Editing a nanobody against molybdenum cofactor cytidylyltransferase

The target is molybdenum cofactor cytidylyltransferase from Algoriphagus: MKTGVLILAAGSSSRLGKPKQLLKFGEETLLSKTIKSAQEAILGPVLVVLGSQSDLIKSTLKIDGVKWIVNQNWESGMASSLQVGLKFLEENYDPDQVLVLLSDQPFVSTELIHQLMTKKENSANGIAACSYSDTIGVPAIIEKKYFSELLNLKGDQGAKKVIKHHLDDLVQIPFENGKIDIDTQADWENLQYL

The starting nanobody, numbered sequentially along its chain: QVQLQESGGGLVAAGGSLRLSCAASGNVRRINVGGWYRQAPGKERELVASITSSGSTYYADSVKGRFTISRDNAKNTVYLAMASLKPEDTAVYYCAAQAGPSDEDSDDDTFGGDYWGQGTQVTVSS

Structure prediction before any mutation:
Amino acid sequence: MKTGVLILAAGSSSRLGKPKQLLKFGEETLLSKTIKSAQEAILGPVLVVLGSQSDLIKSTLKIDGVKWIVNQNWESGMASSLQVGLKFLEENYDPDQVLVLLSDQPFVSTELIHQLMTKKENSANGIAACSYSDTIGVPAIIEKKYFSELLNLKGDQGAKKVIKHHLDDLVQIPFENGKIDIDTQADWENLQYL
Amino acid sequence: QVQLQESGGGLVAAGGSLRLSCAASGNVRRINVGGWYRQAPGKERELVASITSSGSTYYADSVKGRFTISRDNAKNTVYLAMASLKPEDTAVYYCAAQAGPSDEDSDDDTFGGDYWGQGTQVTVSS
């Protein structure tokens, strides 16, 4: 089954004062860590959707083996970024499924992504997703049969809405650390004690 | 078109070593990501090790400290050095790669392709 990776990284850094995607977590940035984990775990192409400060992010990271695109309408919300990326993958790769990742989840790992792939492959389900904080969401693998629903999302809606509409076709992976994201300098400093 | 050719499999006693090779040939500029997967009888295929173009590596927990993945970019080849082999390592090993075409043969292909080898048997006797 052909898998394309879609990393949503279009959000602004208004809370942190600099591009959130470039915040250091150890020797890596949040975004570079996510890209590396995807590349290690997934054979298919990795596509990153940027918005705010795209030139700075691209020039700073200079990562090989990744396709960068810019959502000029990133202020319209999450749905527009997902849709720009999904359309690009459909036109240039024609995947059977998409892995959706965010750029602000520091504990997403190569092993977690591999577990998602394996769990889905061992099931007949069209969706594999992570469960955390009494919710279900990204990272998630969504089969092509649901792409039209992703393309009909509006505003700030994300893959979570489609996942929740198809619980009967869902396999879950526990990921309690998925509730942690980096939004502030304090969030980053608190992770230093873990 | 890119083809992956595996070599180096075979029968080895427990505690022994083997080195697998995976050479990419055809219209290939470079291997963006190379990896080794294995499938034991009656089990699902699993990722054993991978290496990115930047040299970042991943290993499954079951092989850490015993297996080493490496690459030779000049030869478009990925290697898996397997040491301290156990009967549990018995499987068909598949090379896999994401690879792009050469610049001269590139159209508007934005991603390159995903490729798999035919598999090579590794058998570890007790």

All structures and binding outcomes here are computed predictions, and none comes from an experiment.

Q: What does D105E/T110V, in CDR3, do to the starting design?

A: Predicted binding is greatly improved, and this variant becomes the baseline, the best design so far, on which further edits are made. Binder T110 lay against target K67, whereas V110 rests on target P45, G65 and V66. Exchanging a hydroxyl for a methyl probably suits this largely nonpolar patch. Position 105 has no lasting contact either way, though its contribution cannot be separated.

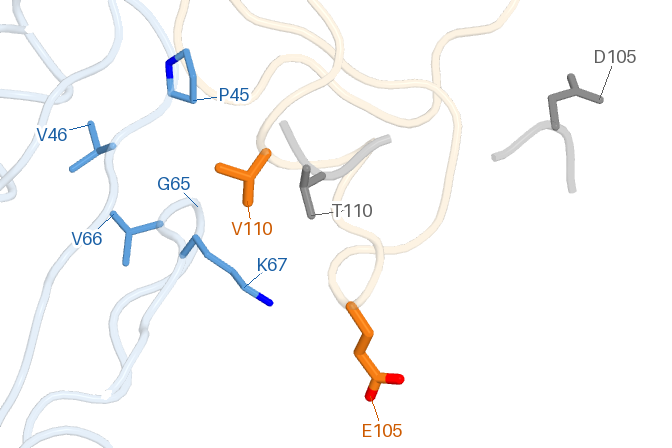
T110V and D105E near target P45, G65, V66 and K67, with the old binder overlaid on the new pose, old side chains gray, new ones orange and target residues blue. Only one of the repeated predictions is pictured each time, with dashes for its possible hydrogen bonds; only those that persist from model to model count as bonds in the text.

Q: How does S56D/A97S, in CDR2 and CDR3, fare?

A: It comes out far behind in the prediction, with no reliable pose. Binder S56 touched target K36 and hydrogen-bonded to target E40, so an aspartate there may be repelled by the glutamate. Binder A97 only grazed target I42, but its replacement could also matter.

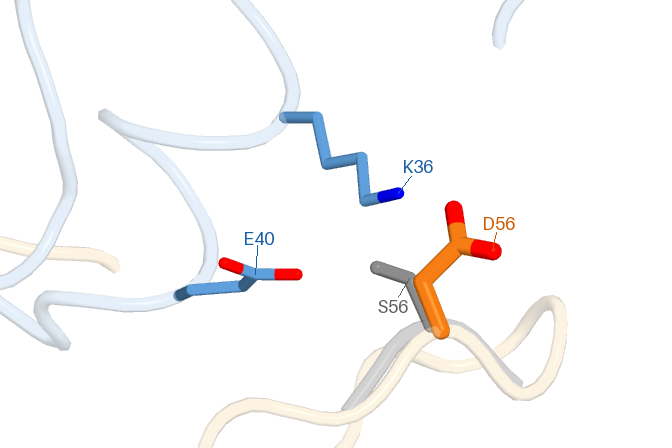
S56D beside target K36 and E40, with the variant overlaid on the earlier pose.

Q: What happens with G34T/S56T/F111I/D114F, spread over all three CDRs?

A: The modelled interaction gets weaker. Binder T56 still touches target K36 but loses the hydrogen bond to E40. The smaller I111 keeps target P45, K67 and F88 and adds L89, but no longer reaches N92 or Y93. Binder F114 trades a hydrogen bond to target Y93 for contact with I42, L43 and G44, while position 34 still just brushes target I42. The added nonpolar contact apparently fails to offset the losses.

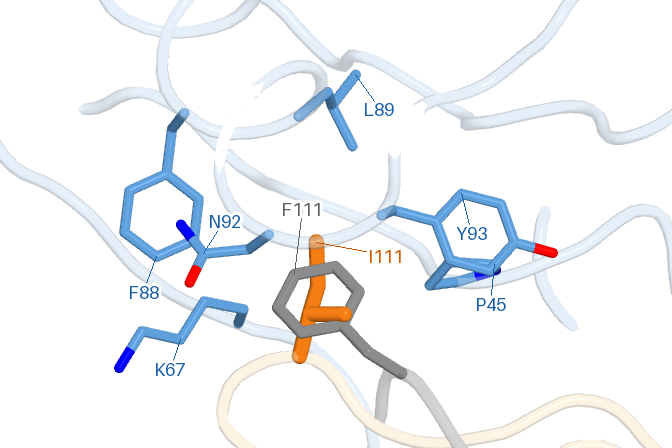
F111I among target P45, K67, F88, L89, N92 and Y93.

Q: And E104D/V110T/F111A/D114E, all in CDR3?

A: Predicted binding is sharply reduced, and the pose moves. Binder A111 retains only target P45 from the phenylalanine's broad footprint, and T110 hardly reaches target G65 and V66. Binder E114 lies on target L43 without the hydrogen bond to Y93, and position 104 stays out of steady contact. Losing so much nonpolar surface is a likely cause.

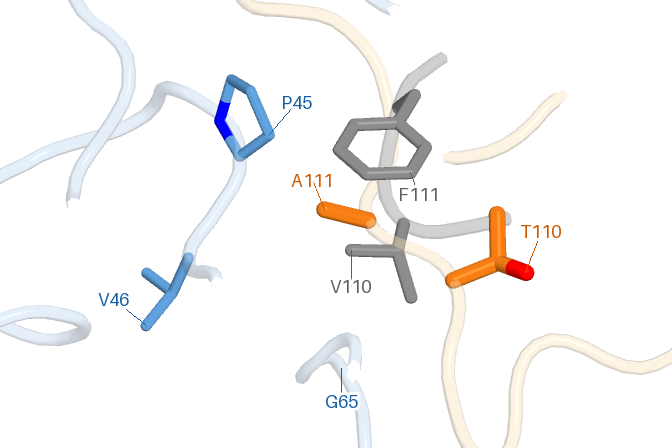
F111A and V110T near target P45, V46 and G65, with the old binder overlaid on the new pose.

Q: What comes of V28I/D114N, in CDR1 and CDR3?

A: This variant comes out ahead in the prediction and becomes the baseline. Binder D114 hydrogen-bonded to target Y93, while N114 bonds to the backbone of target I42 and L43. An amide can donate hydrogen bonds to backbone carbonyls, which a carboxylate cannot, and that may explain the gain despite a lost salt bridge between binder R30 and target D64. Position 28 makes no steady contact before or after.

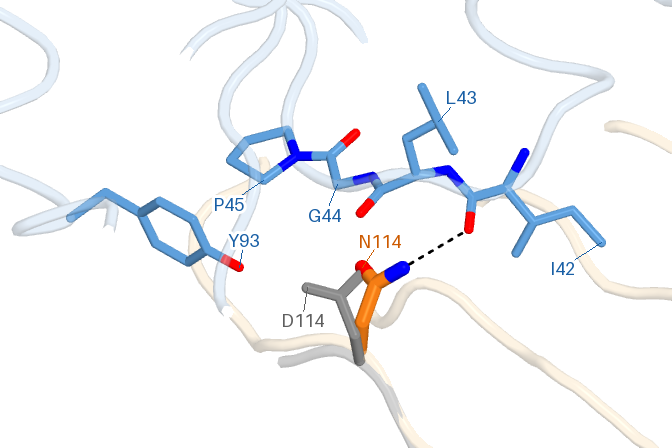
D114N beside target I42, L43, G44, P45 and Y93.

Q: How does T52S/Q98K, in CDR2 and CDR3, compare?

A: It is predicted to be very harmful. Binder S52 loses the threonine's faint contact with target Q39 and E40, and K98 sits on target G44 as the glutamine did. Binder D107 even gains a salt bridge to target K67. The contacts do not explain the drop, though a charge may be unwelcome beside this uncharged target loop.

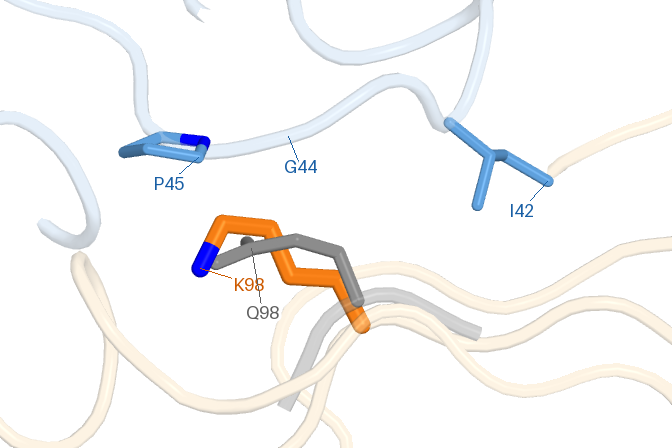
Q98K near target I42, G44 and P45.

Q: What is the effect of Y58F/Y59S in CDR2?

A: Predicted binding is essentially unchanged, and the baseline stays. Binder F58 covers target E40, T110 and E111 just as the tyrosine did, suggesting that the ring matters more than its hydroxyl. Neither residue at binder position 59 holds a contact with the target.

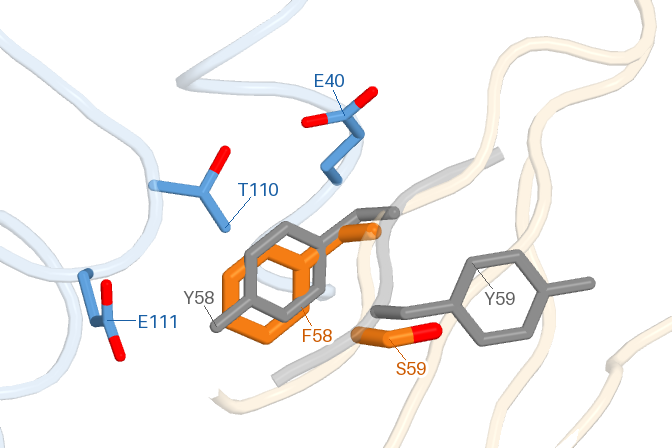
Y58F and Y59S with target E40, T110 and E111.

Q: Where does S50T/S56K, also in CDR2, end up?

A: It lands far behind in the prediction, without a trustworthy pose. Both binder serines hydrogen-bonded to target E40, with S50 reaching its backbone and also touching I42. Lysine might seem a good partner for the glutamate, but target K36 is nearby too. These sites may simply need small hydroxyl side chains, though either edit could be responsible.

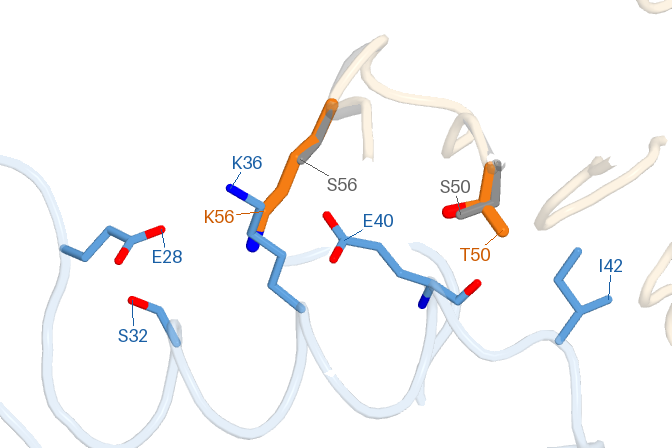
S50T and S56K near target K36, E40 and I42, with the variant overlaid on the earlier pose.

Q: What about V110T/N114D, which restores two starting residues in CDR3?

A: The modelled interaction gets much weaker, and the binder repositions. Binder T110 has no steady contact where valine lay on target P45, G65 and V66. Binder D114 returns to target Y93, giving up the backbone bonds to I42 and L43. This supports the value of the valine and asparagine together, without dividing the credit.

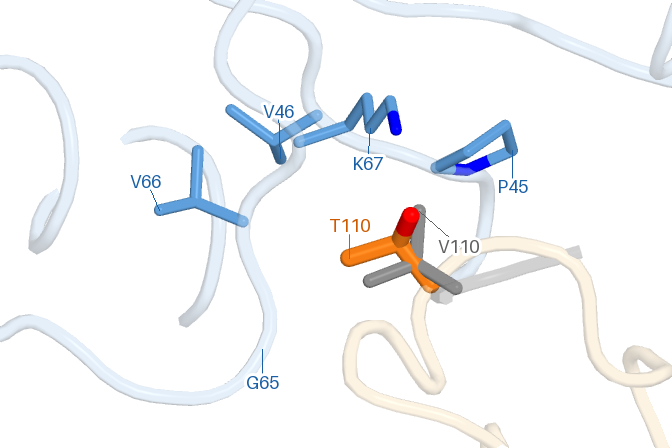
V110T near target P45, V46, G65, V66 and K67.

Q: How does S50R/Y58F/D108N/F111V, across CDR2 and CDR3, turn out?

A: Predicted binding is heavily reduced, and no dependable pose emerges. Y58F was tolerated earlier, and binder D108 only skimmed target V66 and K67. Suspicion falls on R50, far bulkier than the serine against target E40, and on V111, probably too short to span target P45, F88 and Y93.

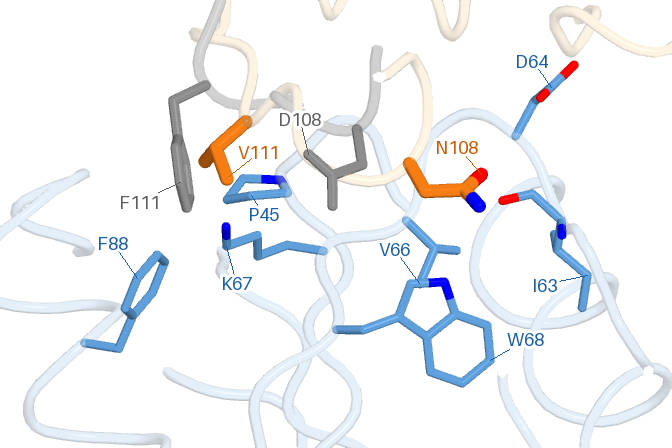
F111V and D108N near target P45, D64, V66, K67 and F88.

Q: What does T57P/Y58A do in CDR2?

A: The pair is predicted to be strongly harmful, leaving the pose uncertain. Alanine removes the binder ring that covered target E40, T110 and E111. Binder T57 had only marginal contact with target E40, but proline could distort the backbone next to S56.

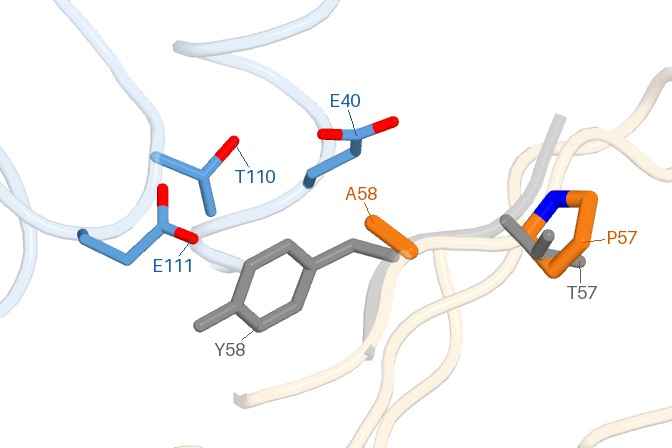
Y58A and T57P near target E40, T110 and E111, with the variant overlaid on the earlier pose.

Q: What follows from A97Y/V110L in CDR3?

A: The modelled interaction becomes far weaker. Binder L110 leaves target P45, G65 and V66 for N92, and the large Y97 merely grazes target L43 where alanine grazed I42. Framework residue R45 also loses its salt bridge to target E121. Extra bulk may disturb the fit, so nonpolar character alone seems insufficient.

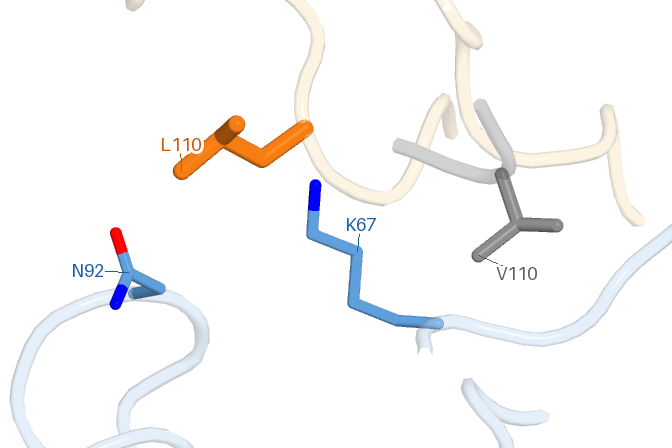
V110L near target K67 and N92, with the old binder overlaid on the new pose.

Q: How does the CDR3 variant Q98F/V110T/F111A/N114E do?

A: Predicted binding is about unchanged, so the baseline is kept. In a shifted pose, binder A111 loses steady contact, and E114 touches target L43 without the backbone bonds. However, binder F98 extends from target G44 onto L43, P45 and Y93, while binder T110 settles on target P45, K67 and F88. The same residues at 110, 111 and 114 fared badly earlier, so the new ring plausibly compensates by covering part of F111's old site.

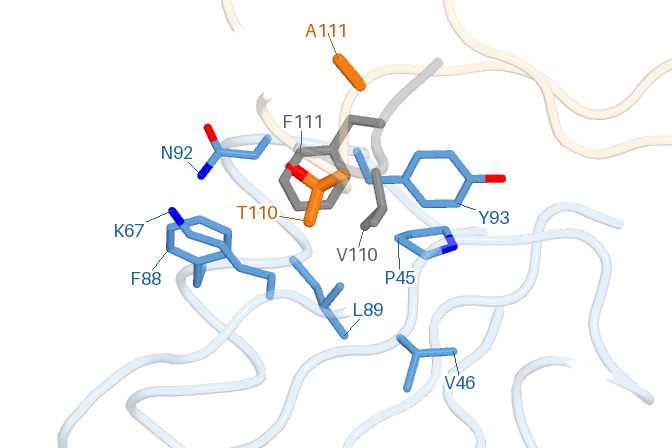
V110T and F111A near target P45, K67, F88, N92 and Y93.

Q: What results from Q98F/A99I/G100S/D108P, again in CDR3?

A: Predicted binding is improved, and this becomes the baseline. Binder Q98 touched just target G44, whereas F98 also reaches P45 and Y93, ring-shaped residues that suit an aromatic partner. Binder positions 99 and 100 remain without steady contacts, and P108 drops a faint touch on target V66 and K67. F98 is the likeliest contributor, although the others may help shape the loop.

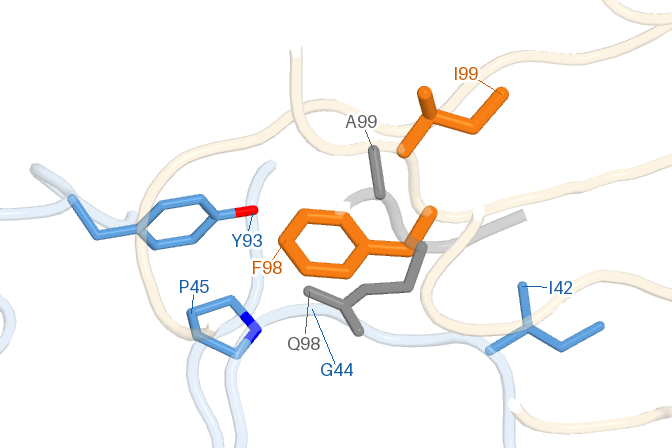
Q98F and A99I near target I42, G44, P45 and Y93.

Q: What does S50P/N114K, in CDR2 and CDR3, bring?

A: It falls far behind in the prediction, and the pose changes. Binder P50 touches target E40 but cannot make the serine's hydrogen bond to its backbone. Binder K114 likewise rests on target L43 without the asparagine's backbone bond. Losing these anchors probably loosens the fit.

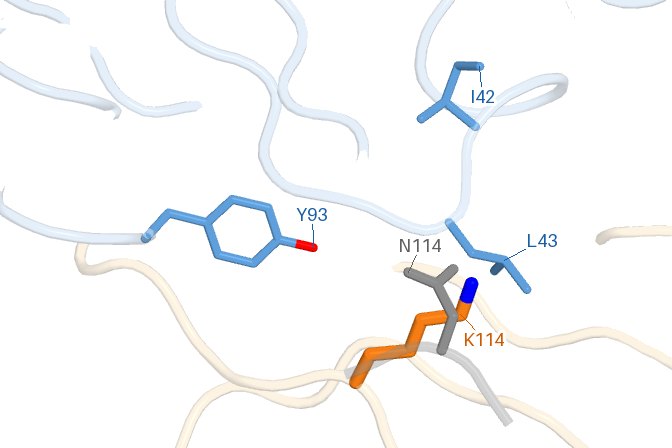
N114K near target I42, L43 and Y93.

Q: What is the outcome of Y58L/D107Y, in CDR2 and CDR3?

A: Predicted binding is greatly reduced, with a displaced pose. Binder L58 keeps target T110 but loses the contact with E40 and the hydrogen bond to E111. Binder Y107 makes no lasting contact where aspartate formed a salt bridge with target K67. Either the missing flat ring or the missing charge could account for the result.

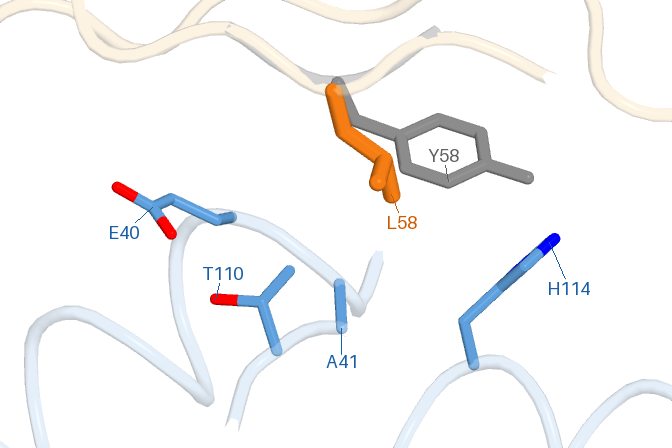
Y58L near target E40, A41, T110 and H114, with the old binder overlaid on the new pose.

The best design overall carries V28I/Q98F/A99I/G100S/D105E/D108P/T110V/D114N and comes out far ahead of the start in the prediction, with a confidently modelled interface: QVQLQESGGGLVAAGGSLRLSCAASGNIRRINVGGWYRQAPGKERELVASITSSGSTYYADSVKGRFTISRDNAKNTVYLAMASLKPEDTAVYYCAAFISPSDEESDPDVFGGNYWGQGTQVTVSS

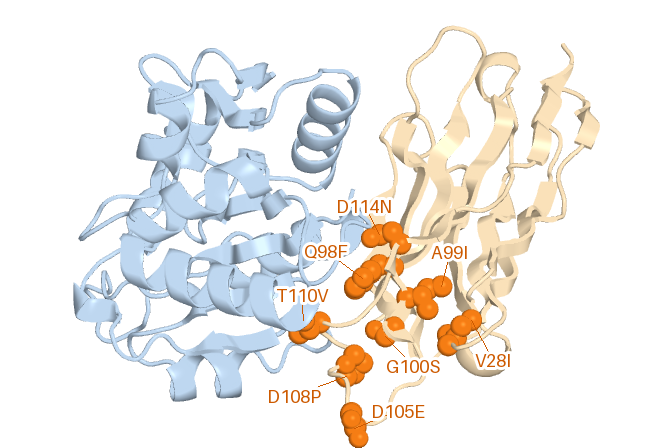
The whole final complex, with the target pale blue, the binder pale orange and side chains that differ from the start as orange spheres.

Q: What does this target want from a binder?

A: Around target E40, the predictions favor serines at binder positions 50 and 56 and an aromatic ring, tyrosine or phenylalanine, at 58. In CDR3, they favor phenylalanine at 98 against target G44, P45 and Y93, asparagine at 114 for the target L43 backbone, and aspartate at 107 opposite target K67. Valine is preferred at binder position 110, where it finally rests on target K67, F88 and N92. Binder F111 no longer features among the final contacts, and shrinking it was tolerated only alongside F98. The unedited framework adds Y37 and L47 against target H114, R45 against target E121, and E44 against target N122.

The predictions argue against replacing either of those serines, removing the ring at 58, placing lysine at 98 or 114, or adding bulk at 97 and 110. Because every variant combined edits, these preferences for individual positions remain inferences.